The target is a DUF4242 domain-containing protein from a Dehalococcoidia bacterium.

Target sequence: MPLYRIRRDVGEISQEDLDAASFRAIVCAPQFPGLKWVRSYWDRFGGRLDCIYEAVNAEQLEEHARVSRIPCDEVSEVTEMLPDTYLHG

Starting nanobody, numbered sequentially along its chain: QVQLVESGGGSVQPGGSLRLSCVVSGYSIIGFIIGWFRQVPGKGLEWVSGIYVRSGTTYYADSVKGRFTISQDNAKNTVYLQMNSLKPEDTAMYYCAAVRFGYGYTDAIGYWGKGTQVTVSS

This is the structural model for those sequences.
């Protein structure tokens, strides 16, 4: 399954409002087969989320964001790099 | 095991009112965000309303603001959706959903009810 990074410009968002957005994202995800939330990084000072998802394509993530009512400012296919991948002998 | 059971759906004329109930069993609702979603056959799921139970903070989609009110009764472990000024566009299957964030986002657990039908016919 392809891996994507989504940039979400959230601005000043409280923890409570972020939890409410995450609720919508979790509940809406099953209508998109293959879509799986992997992790996110919240830059509180910069007002951004970077969300890592598995999905069949970028359009799926854009539609998930629309039905979830969450920002979707950039979607890029990415490849994960882990130190453990390089350290196994 | 956490279970969600919706009730209160039915048929009404435009301008009418209905109150949906979502009864939660197996766990206290206080640890949850609970909300309502709806689906028209052949269309995708649409978020309607949510409540962050611990704080009582409520959230509404723009299409229902001013007409729908979400509320909670913690003693009955129940969330309500009061739907006023109903329109034919509100016709859908309504689902209650809940997510618990007790261990952080990666440990979030989501639950769904089986739905209750709302039909608004002119």
């Amino acid at each position: 399954m392809p891996l994507y990074r989504i940039r979400r410009d959230v601005g000043e968002i409280s923890q409570e409002d972020l939890d409410a957005a995450s609720f919508r994202a979790i509940v809406c995800a099953p209508q998109f087969p293959g879509l799986k939330w992997v992790r996110s990084y919240w830059d509180r000072f910069g007002g951004r989320l970077d969300c890592i998802y598995e999905a069949v394509n970028a359009e799926q993530l854009e539609e998930h964001a629309r039905v979830s009512r969450i920002p979707c400012d950039e979607v890029s296919e990415v490849t994960e790099m882990l130190p453990d991948t390089y350290l196994h002998g | 095991q956490v279970q969600l059971v919706e009730s209160g759906g039915g048929s009404v004329q435009p301008g009418g009112s209905l109150r949906l109930s979502c009864v939660v069993s197996g766990y206290s609702i206080i640890g949850f965000i609970i909300g309502w979603f709806r689906q028209v056959p052949g269309k995708g799921l649409e978020w309607v309303s949510g409540i962050y139970v611990r704080s009582g903070t409520t959230y509404y989609a723009d299409s229902v603001k001013g007409r729908f009110t979400i509320s909670q009764d913690n003693a009955k472990n129940t969330v309500y959706l009061q739907m006023n000024s109903l329109k034919p566009e509100d016709t859908a299957m309504y689902y209650c959903a809940a997510v618990r964030f007790g261990y952080g986002y990666t440990d979030a657990i989501g639950y769904w009810g089986k739905g209750t039908q709302v039909t608004v016919s002119s």

All structures and binding effects described here were computed, not observed in experiments.

## Variant 1: F101V

The binder's Phe101, in CDR3, rested against the target's Asp19 and Ser22. With F101V, the variant was expected to be a stronger binder, and it became the working design. Valine only grazed Asp19, so added contact did not explain the gain. A large aromatic ring may simply have been a poor match for this polar spot.

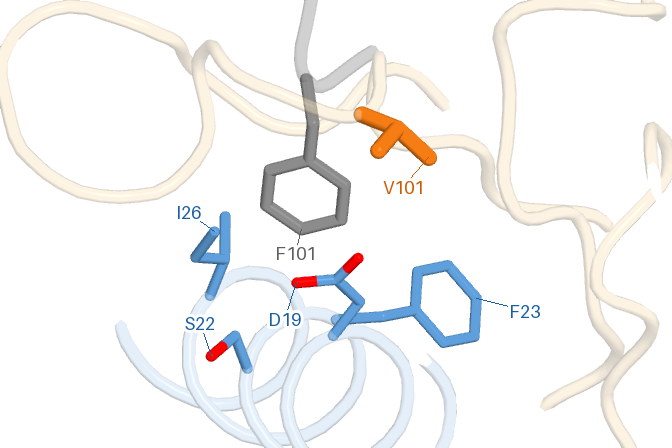
F101V beside Asp19, Ser22, Phe23 and Ile26, with the old side chain gray, the new one orange and these target residues blue. Each close-up shows one of several predicted models, with close polar atoms joined by dashes; the text follows the consensus of the predictions, so the two can differ.

## Variant 2: G110A

G110A added a methyl group to a CDR3 glycine that only brushed the target's Ile26. The prediction was a stronger binder, and the change was kept. Ala110 settled against the target's Val27, while the binder's Ala108 reached Ile26 and its Trp47 reached Arg69, although its Phe37 left Cys28. The methyl probably helped by covering hydrophobic surface or steadying the loop.

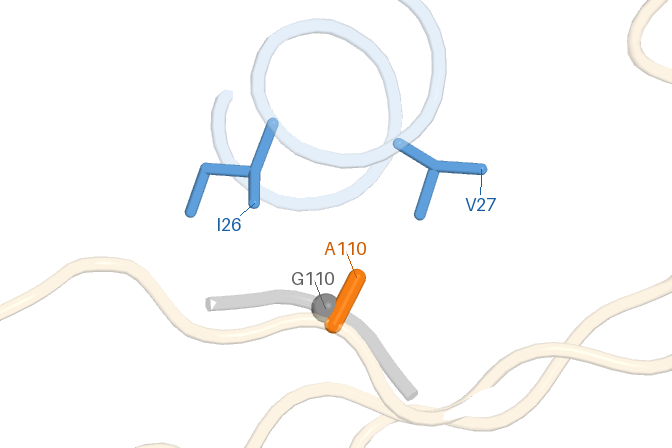
G110A with the target's Ile26 and Val27.

## Variant 3: I33V, G35A, A97P, I109T

In CDR1, I33V shortened a side chain lying on the target's Asp19 and Phe23, and G35A enlarged one at the edge of Phe23. In CDR3, A97P replaced a contact with Phe23 and Val27, while I109T altered a residue with no lasting target contact.

This variant was expected to be a much weaker binder and was dropped. The nanobody shifted: Val33 kept only Phe23, Ala35 met Val27, and Pro97 lost touch with the target. The backbone hydrogen bond from the binder's Leu45 to the target's Gln31 also disappeared. Proline may have distorted the base of CDR3, but its effect was not isolated.

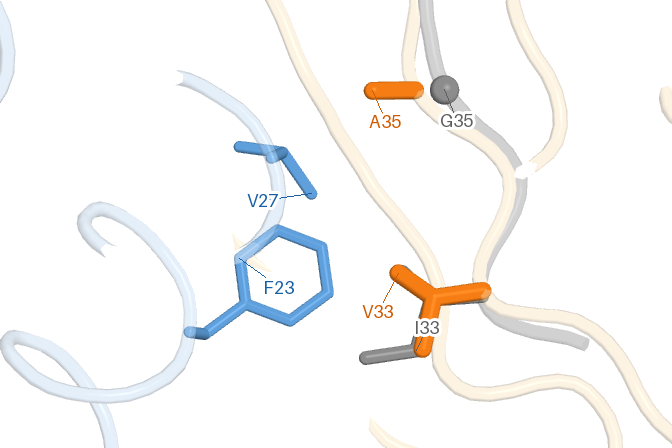
I33V and G35A near the target's Phe23 and Val27, with the old binder overlaid on the variant's pose.

## Variant 4: V101P

The binder's Val101 by now sat against the target's Asp19. V101P gave what was expected to be a much weaker binder, so valine stayed. Proline hardly reached Asp19, and the salt bridge between the binder's Glu46 and the target's Arg69 was lost. Proline restricts the backbone, which may have forced CDR3 into a less suitable shape.

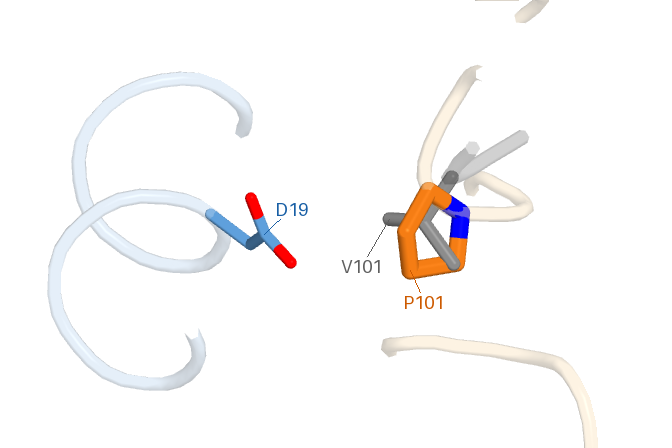
V101P with the target's Asp19.

## Variant 5: Y52M, V99M, G104W, I109T

Y52M replaced a CDR2 tyrosine that lay against the target's Glu16 and Asp19 and hydrogen-bonded to the latter. In CDR3, V99M lengthened a side chain touching Phe23 and Ile26, while G104W and I109T changed residues with no consistent target contact.

Together they were expected to make a stronger binder, and all four entered the working design. Met52 gave up the hydrogen bond but covered Glu16, Asp19 and Ala20. Met99 kept both partners, Trp104 reached Ile26, and Thr109 stayed off the target. In the framework, Phe37 gained the target's Arg24 and Cys28, and Glu46 gained its Val67, while the binder's Ile33, Ala108 and Ala110 lost Asp19, Ile26 and Val27, respectively. Better nonpolar coverage of the helix is a plausible reason, though no single change can take the credit.

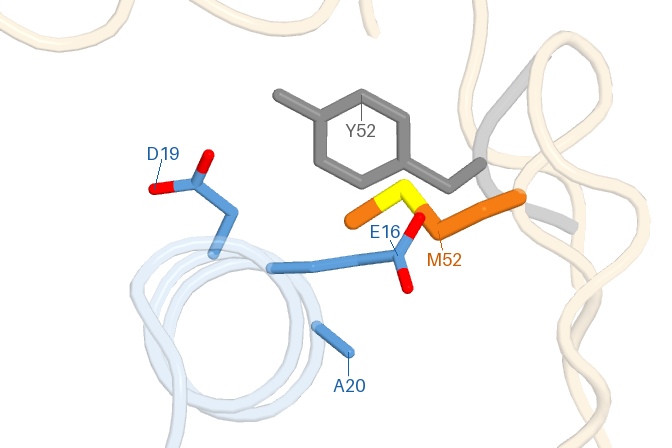
Y52M with the target's Glu16, Asp19 and Ala20.

## Variant 6: I33S, M52R, M99V, W104Y

I33S and M52R put polar side chains where the binder touched the target's Ala20 and Phe23, and its Glu16, Asp19 and Ala20, respectively. M99V shortened the residue on Phe23 and Ile26, and W104Y shrank the ring on Ile26. A much weaker binder was predicted, and the set was discarded. The variant could not be placed reliably on the target, perhaps because too much hydrophobic surface was removed at once.

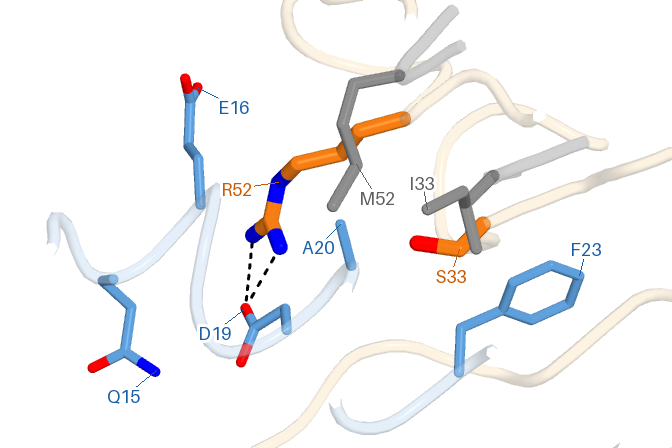
M52R and I33S with the target's Gln15, Glu16, Asp19, Ala20 and Phe23.

## Variant 7: T57S

Thr57, in CDR2, both touched and hydrogen-bonded to the target's Glu16. T57S was expected to leave binding about the same, and the working design kept threonine. Serine preserved the hydrogen bond, although the binder's Phe37 lost the target's Arg24. Threonine's methyl group therefore seemed to contribute little.

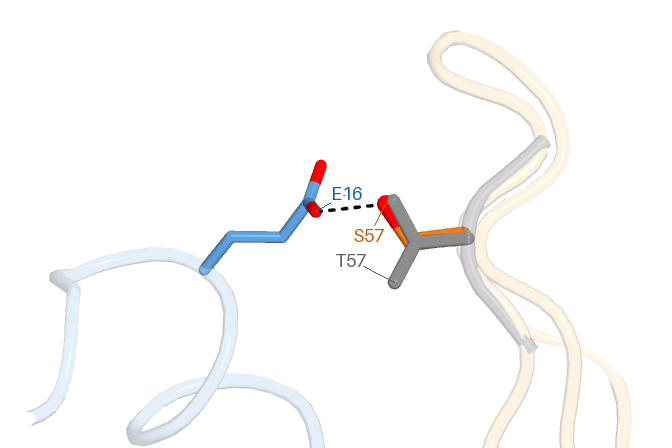
T57S with the target's Glu16.

## Variant 8: M52D, S55M, T57D, V101I

M52D replaced the binder's cover over the target's Glu16, Asp19 and Ala20. S55M and T57D removed two hydroxyls bonded to Glu16, and V101I enlarged the residue on Asp19. The combination was expected to be a much weaker binder and was not kept. No dependable binding arrangement emerged. Two new negative charges facing an acidic patch probably caused repulsion, and the missing hydrogen bond donors may have added to the cost.

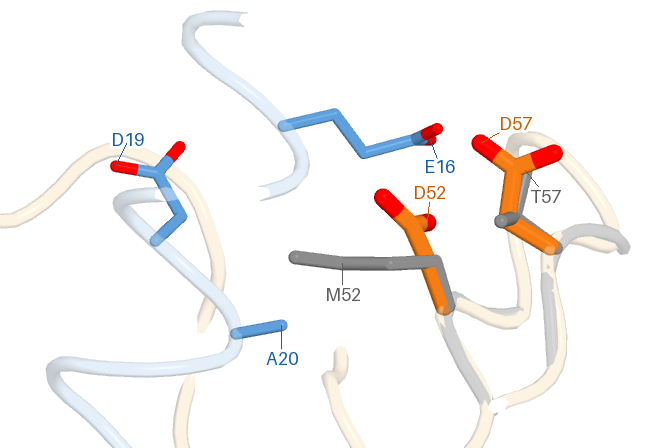
M52D and T57D, overlaid on the earlier pose, with the target's Glu16, Asp19 and Ala20.

## Variant 9: I33N

The binder's Ile33 lay on the target's Ala20 and Phe23. I33N, a polar replacement of similar size, was expected to make a weaker binder, so isoleucine remained. Asn33 held only Phe23, and the binder's Met52 slipped off Asp19. An amide likely paid a price for leaving water to sit against nonpolar side chains.

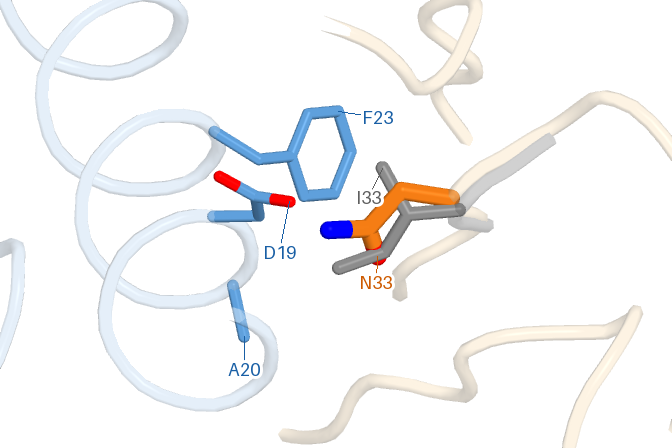
I33N with the target's Asp19, Ala20 and Phe23.

## Variant 10: I33V, I34K, S55D, Y59E

I33V trimmed the contact with the target's Ala20 and Phe23, and I34K charged a residue that skimmed Phe23. In CDR2, S55D replaced a hydrogen bond partner of Glu16, and Y59E replaced a tyrosine that bonded to Asp17 and lay over Asp17 and Ala20.

The result was expected to be a much weaker binder and was set aside. It docked differently, with Glu59 touching Phe23 and Arg24 and forming salt bridges to the target's Arg24 and Arg69. Val33 met Phe23 and Val27, while Lys34 and Asp55 had no stable partners. The added acids may have pushed CDR2 away from the acidic patch, and the new salt bridges apparently did not compensate.

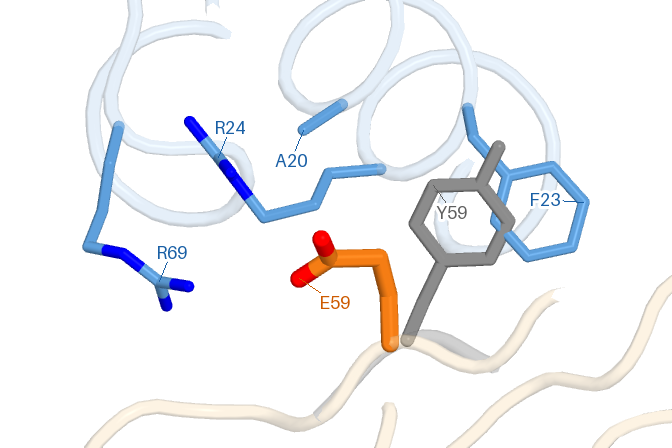
Y59E near the target's Ala20, Phe23, Arg24 and Arg69, with the old binder overlaid on the variant's pose.

## Variant 11: Y59L

Y59L exchanged the binder's ring over the target's Asp17 and Ala20, along with its hydrogen bond to Asp17, for a purely aliphatic side chain. This alone was expected to produce a much weaker binder, and Tyr59 stayed. The complex could no longer be modelled with confidence, suggesting that the hydroxyl, the flat ring or both helped anchor the nanobody.

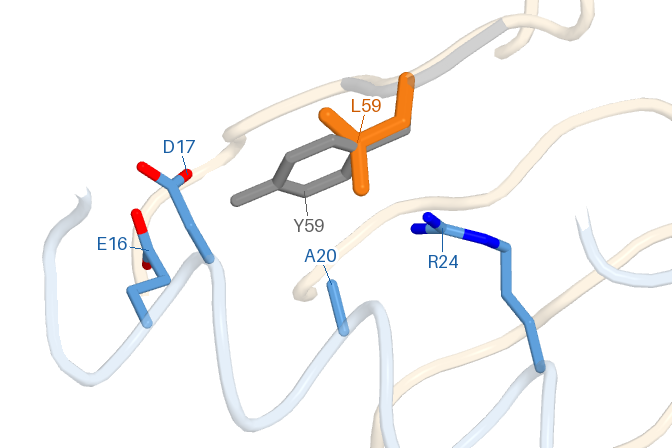
Y59L, overlaid on the earlier pose, with the target's Glu16, Asp17, Ala20 and Arg24.

## Variant 12: M99P

Met99, in CDR3, lay across the target's Phe23 and Ile26. After M99P, a much weaker binder was expected, and the change was rejected. Its position on the target was uncertain. Proline probably lacked the reach to cover this hydrophobic pair and may also have bent the loop.

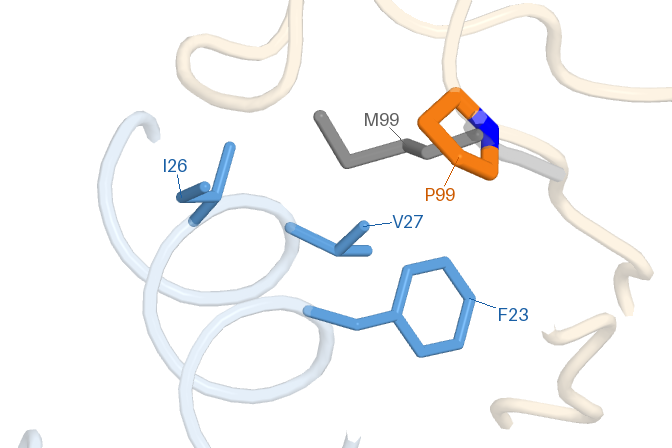
M99P, overlaid on the earlier pose, with the target's Phe23, Ile26 and Val27.

## Variant 13: V101I

V101I added one carbon to the binder residue resting on the target's Asp19. The variant was expected to be neither stronger nor weaker to any clear degree, so valine was retained. Isoleucine made the same contact, suggesting room for either branched side chain. That also made V101I an unlikely cause of the decline in variant 8.

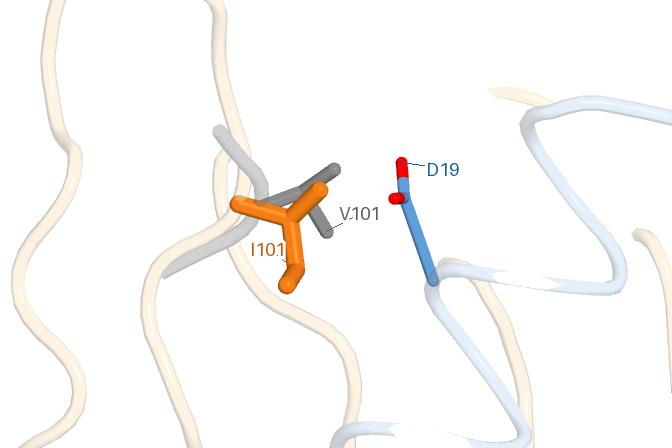
V101I with the target's Asp19.

## Variant 14: I34L

Ile34, in CDR1, made only glancing contact with the target's Phe23. With I34L, an about equally strong binder was expected, and the working design was left alone. Leucine was just as peripheral, so the exact shape of this hydrophobic residue probably mattered little to the interface.

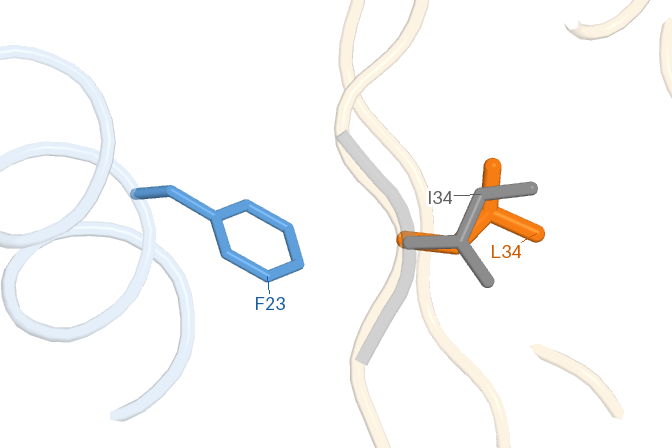
I34L with the target's Phe23.

## Variant 15: G35I, S55H, T57N, Y59N

G35I added bulk where the binder just brushed the target's Phe23. S55H and T57N replaced both hydrogen bond partners of Glu16, and Y59N removed the ring on Asp17 and Ala20. This set was expected to yield a much weaker binder and went no further. With no trustworthy model of the complex, the cause was unclear, though crowding at position 35 and disruption of the CDR2 hydrogen bonds were both plausible.

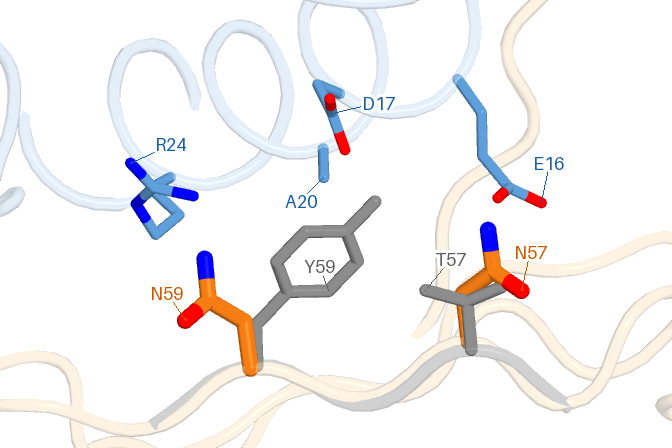
Y59N and T57N, overlaid on the earlier pose, with the target's Glu16, Asp17, Ala20 and Arg24.

## Variant 16: M99S

M99S put a small polar residue in place of the binder's methionine on the target's Phe23 and Ile26. The expectation was a much weaker binder, so Met99 stayed. Serine still touched Phe23 but fell short of Ile26. Taken with M99P, this suggested that the position needed a nonpolar side chain able to span both.

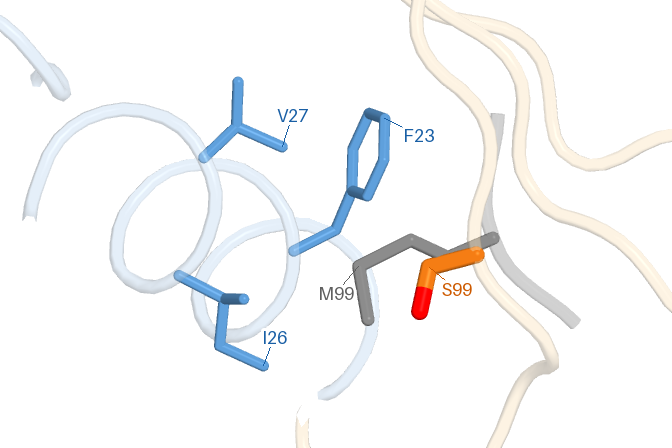
M99S with the target's Phe23, Ile26 and Val27.

## Variant 17: G35N

The binder's Gly35 lay just within reach of the target's Phe23. G35N was expected to make a much weaker binder and was not adopted. No convincing placement on the target was found. Glycine may have left necessary room for the Phe23 ring, which would also fit the results with alanine and isoleucine here, although those came with other changes.

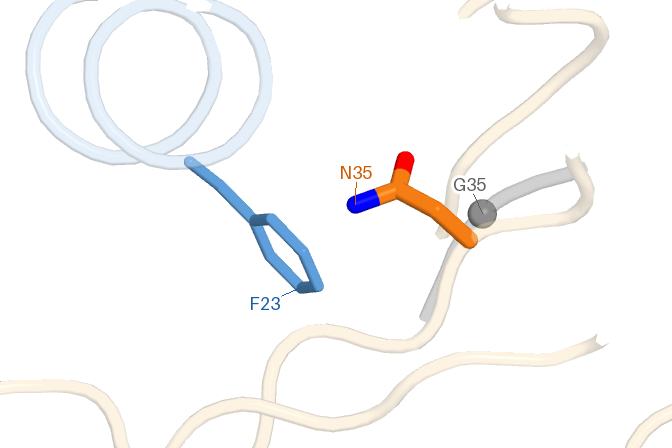
G35N with the target's Phe23.

## Variant 18: I33F

I33F placed an aromatic ring where the binder's isoleucine met the target's Ala20 and Phe23. A weaker binder was predicted, and isoleucine was kept. Phe33 held both contacts and added Asp19, but the binder's Met52 lost Asp19 and Ala20. The larger ring seemed to gain its contact by crowding out a neighbor.

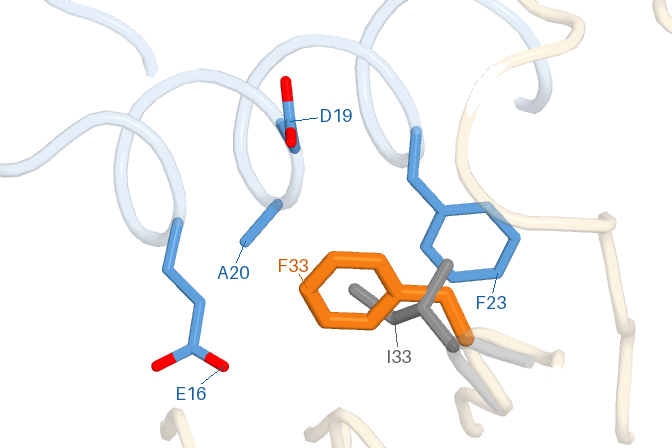
I33F with the target's Glu16, Asp19, Ala20 and Phe23.

## Variant 19: I33S, M99V, V101L, W104Y

I33S changed the binder's contact with the target's Ala20 and Phe23, M99V that with Phe23 and Ile26, V101L that with Asp19, and W104Y that with Ile26. The variant was expected to be a much weaker binder and was dropped. Val99 and Leu101 kept their partners, but Ser33 lost Ala20, Tyr104 left the target, and the binder's Phe37 lost Arg24. Thinner packing at positions 33 and 104 was a likely cause. Three of these changes also appeared in variant 6, so its decline need not have come from M52R.

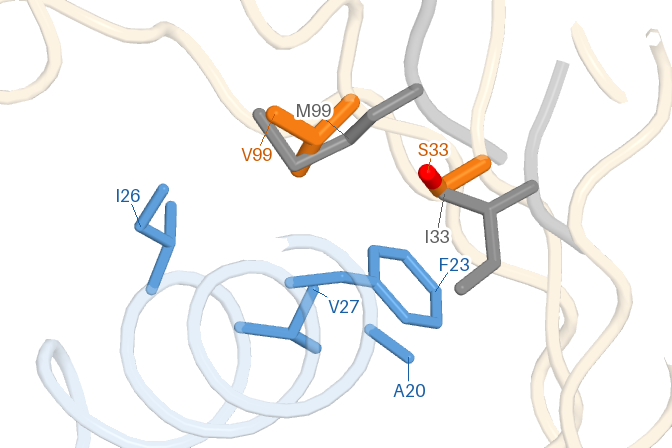
M99V and I33S with the target's Ala20, Phe23, Ile26 and Val27.

## The final design and what the target favors

The best design was variant 5, carrying Y52M, V99M, F101V, G104W, I109T and G110A. It was expected to be a much stronger binder than the starting nanobody, and its interface was modelled with confidence.

Final sequence: QVQLVESGGGSVQPGGSLRLSCVVSGYSIIGFIIGWFRQVPGKGLEWVSGIMVRSGTTYYADSVKGRFTISQDNAKNTVYLQMNSLKPEDTAMYYCAAMRVGYWYTDATAYWGKGTQVTVSS

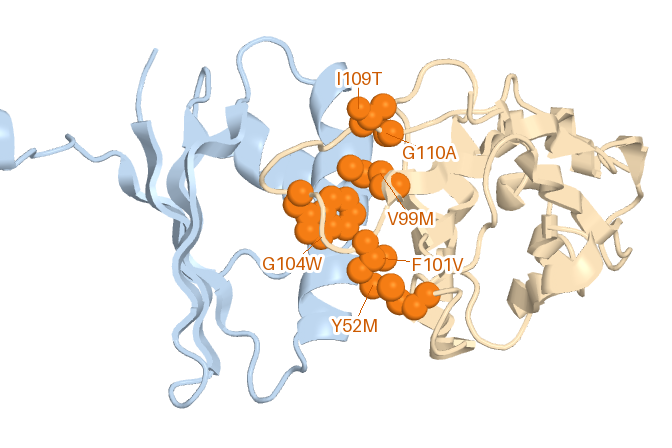
The final complex, with the target pale blue, the binder pale orange and the side chains that differ from the start as orange spheres.

The predictions favored nonpolar cover for the target's helical face at Ala20, Phe23, Ile26 and Val27. On the binder, Ile33 did better than a polar or aromatic replacement, and position 99 needed hydrophobic reach, as methionine provided. Alanine was preferred to glycine at 110, and valine or isoleucine suited 101. Met52 and Trp104 belonged to a favorable set but were never tested alone. Ala97 and the framework's Phe37, Leu45, Glu46, Trp47, Ala61 and Trp112 extended the interface.

At the target's acidic Glu16 and Asp17, the predictions favored neutral hydrogen bond donors on the binder: Ser55, threonine or serine at 57, and especially Tyr59. They disfavored sets that put acidic residues in CDR2, proline at 99 or 101, small polar residues at 33 or 99, and added bulk at Gly35.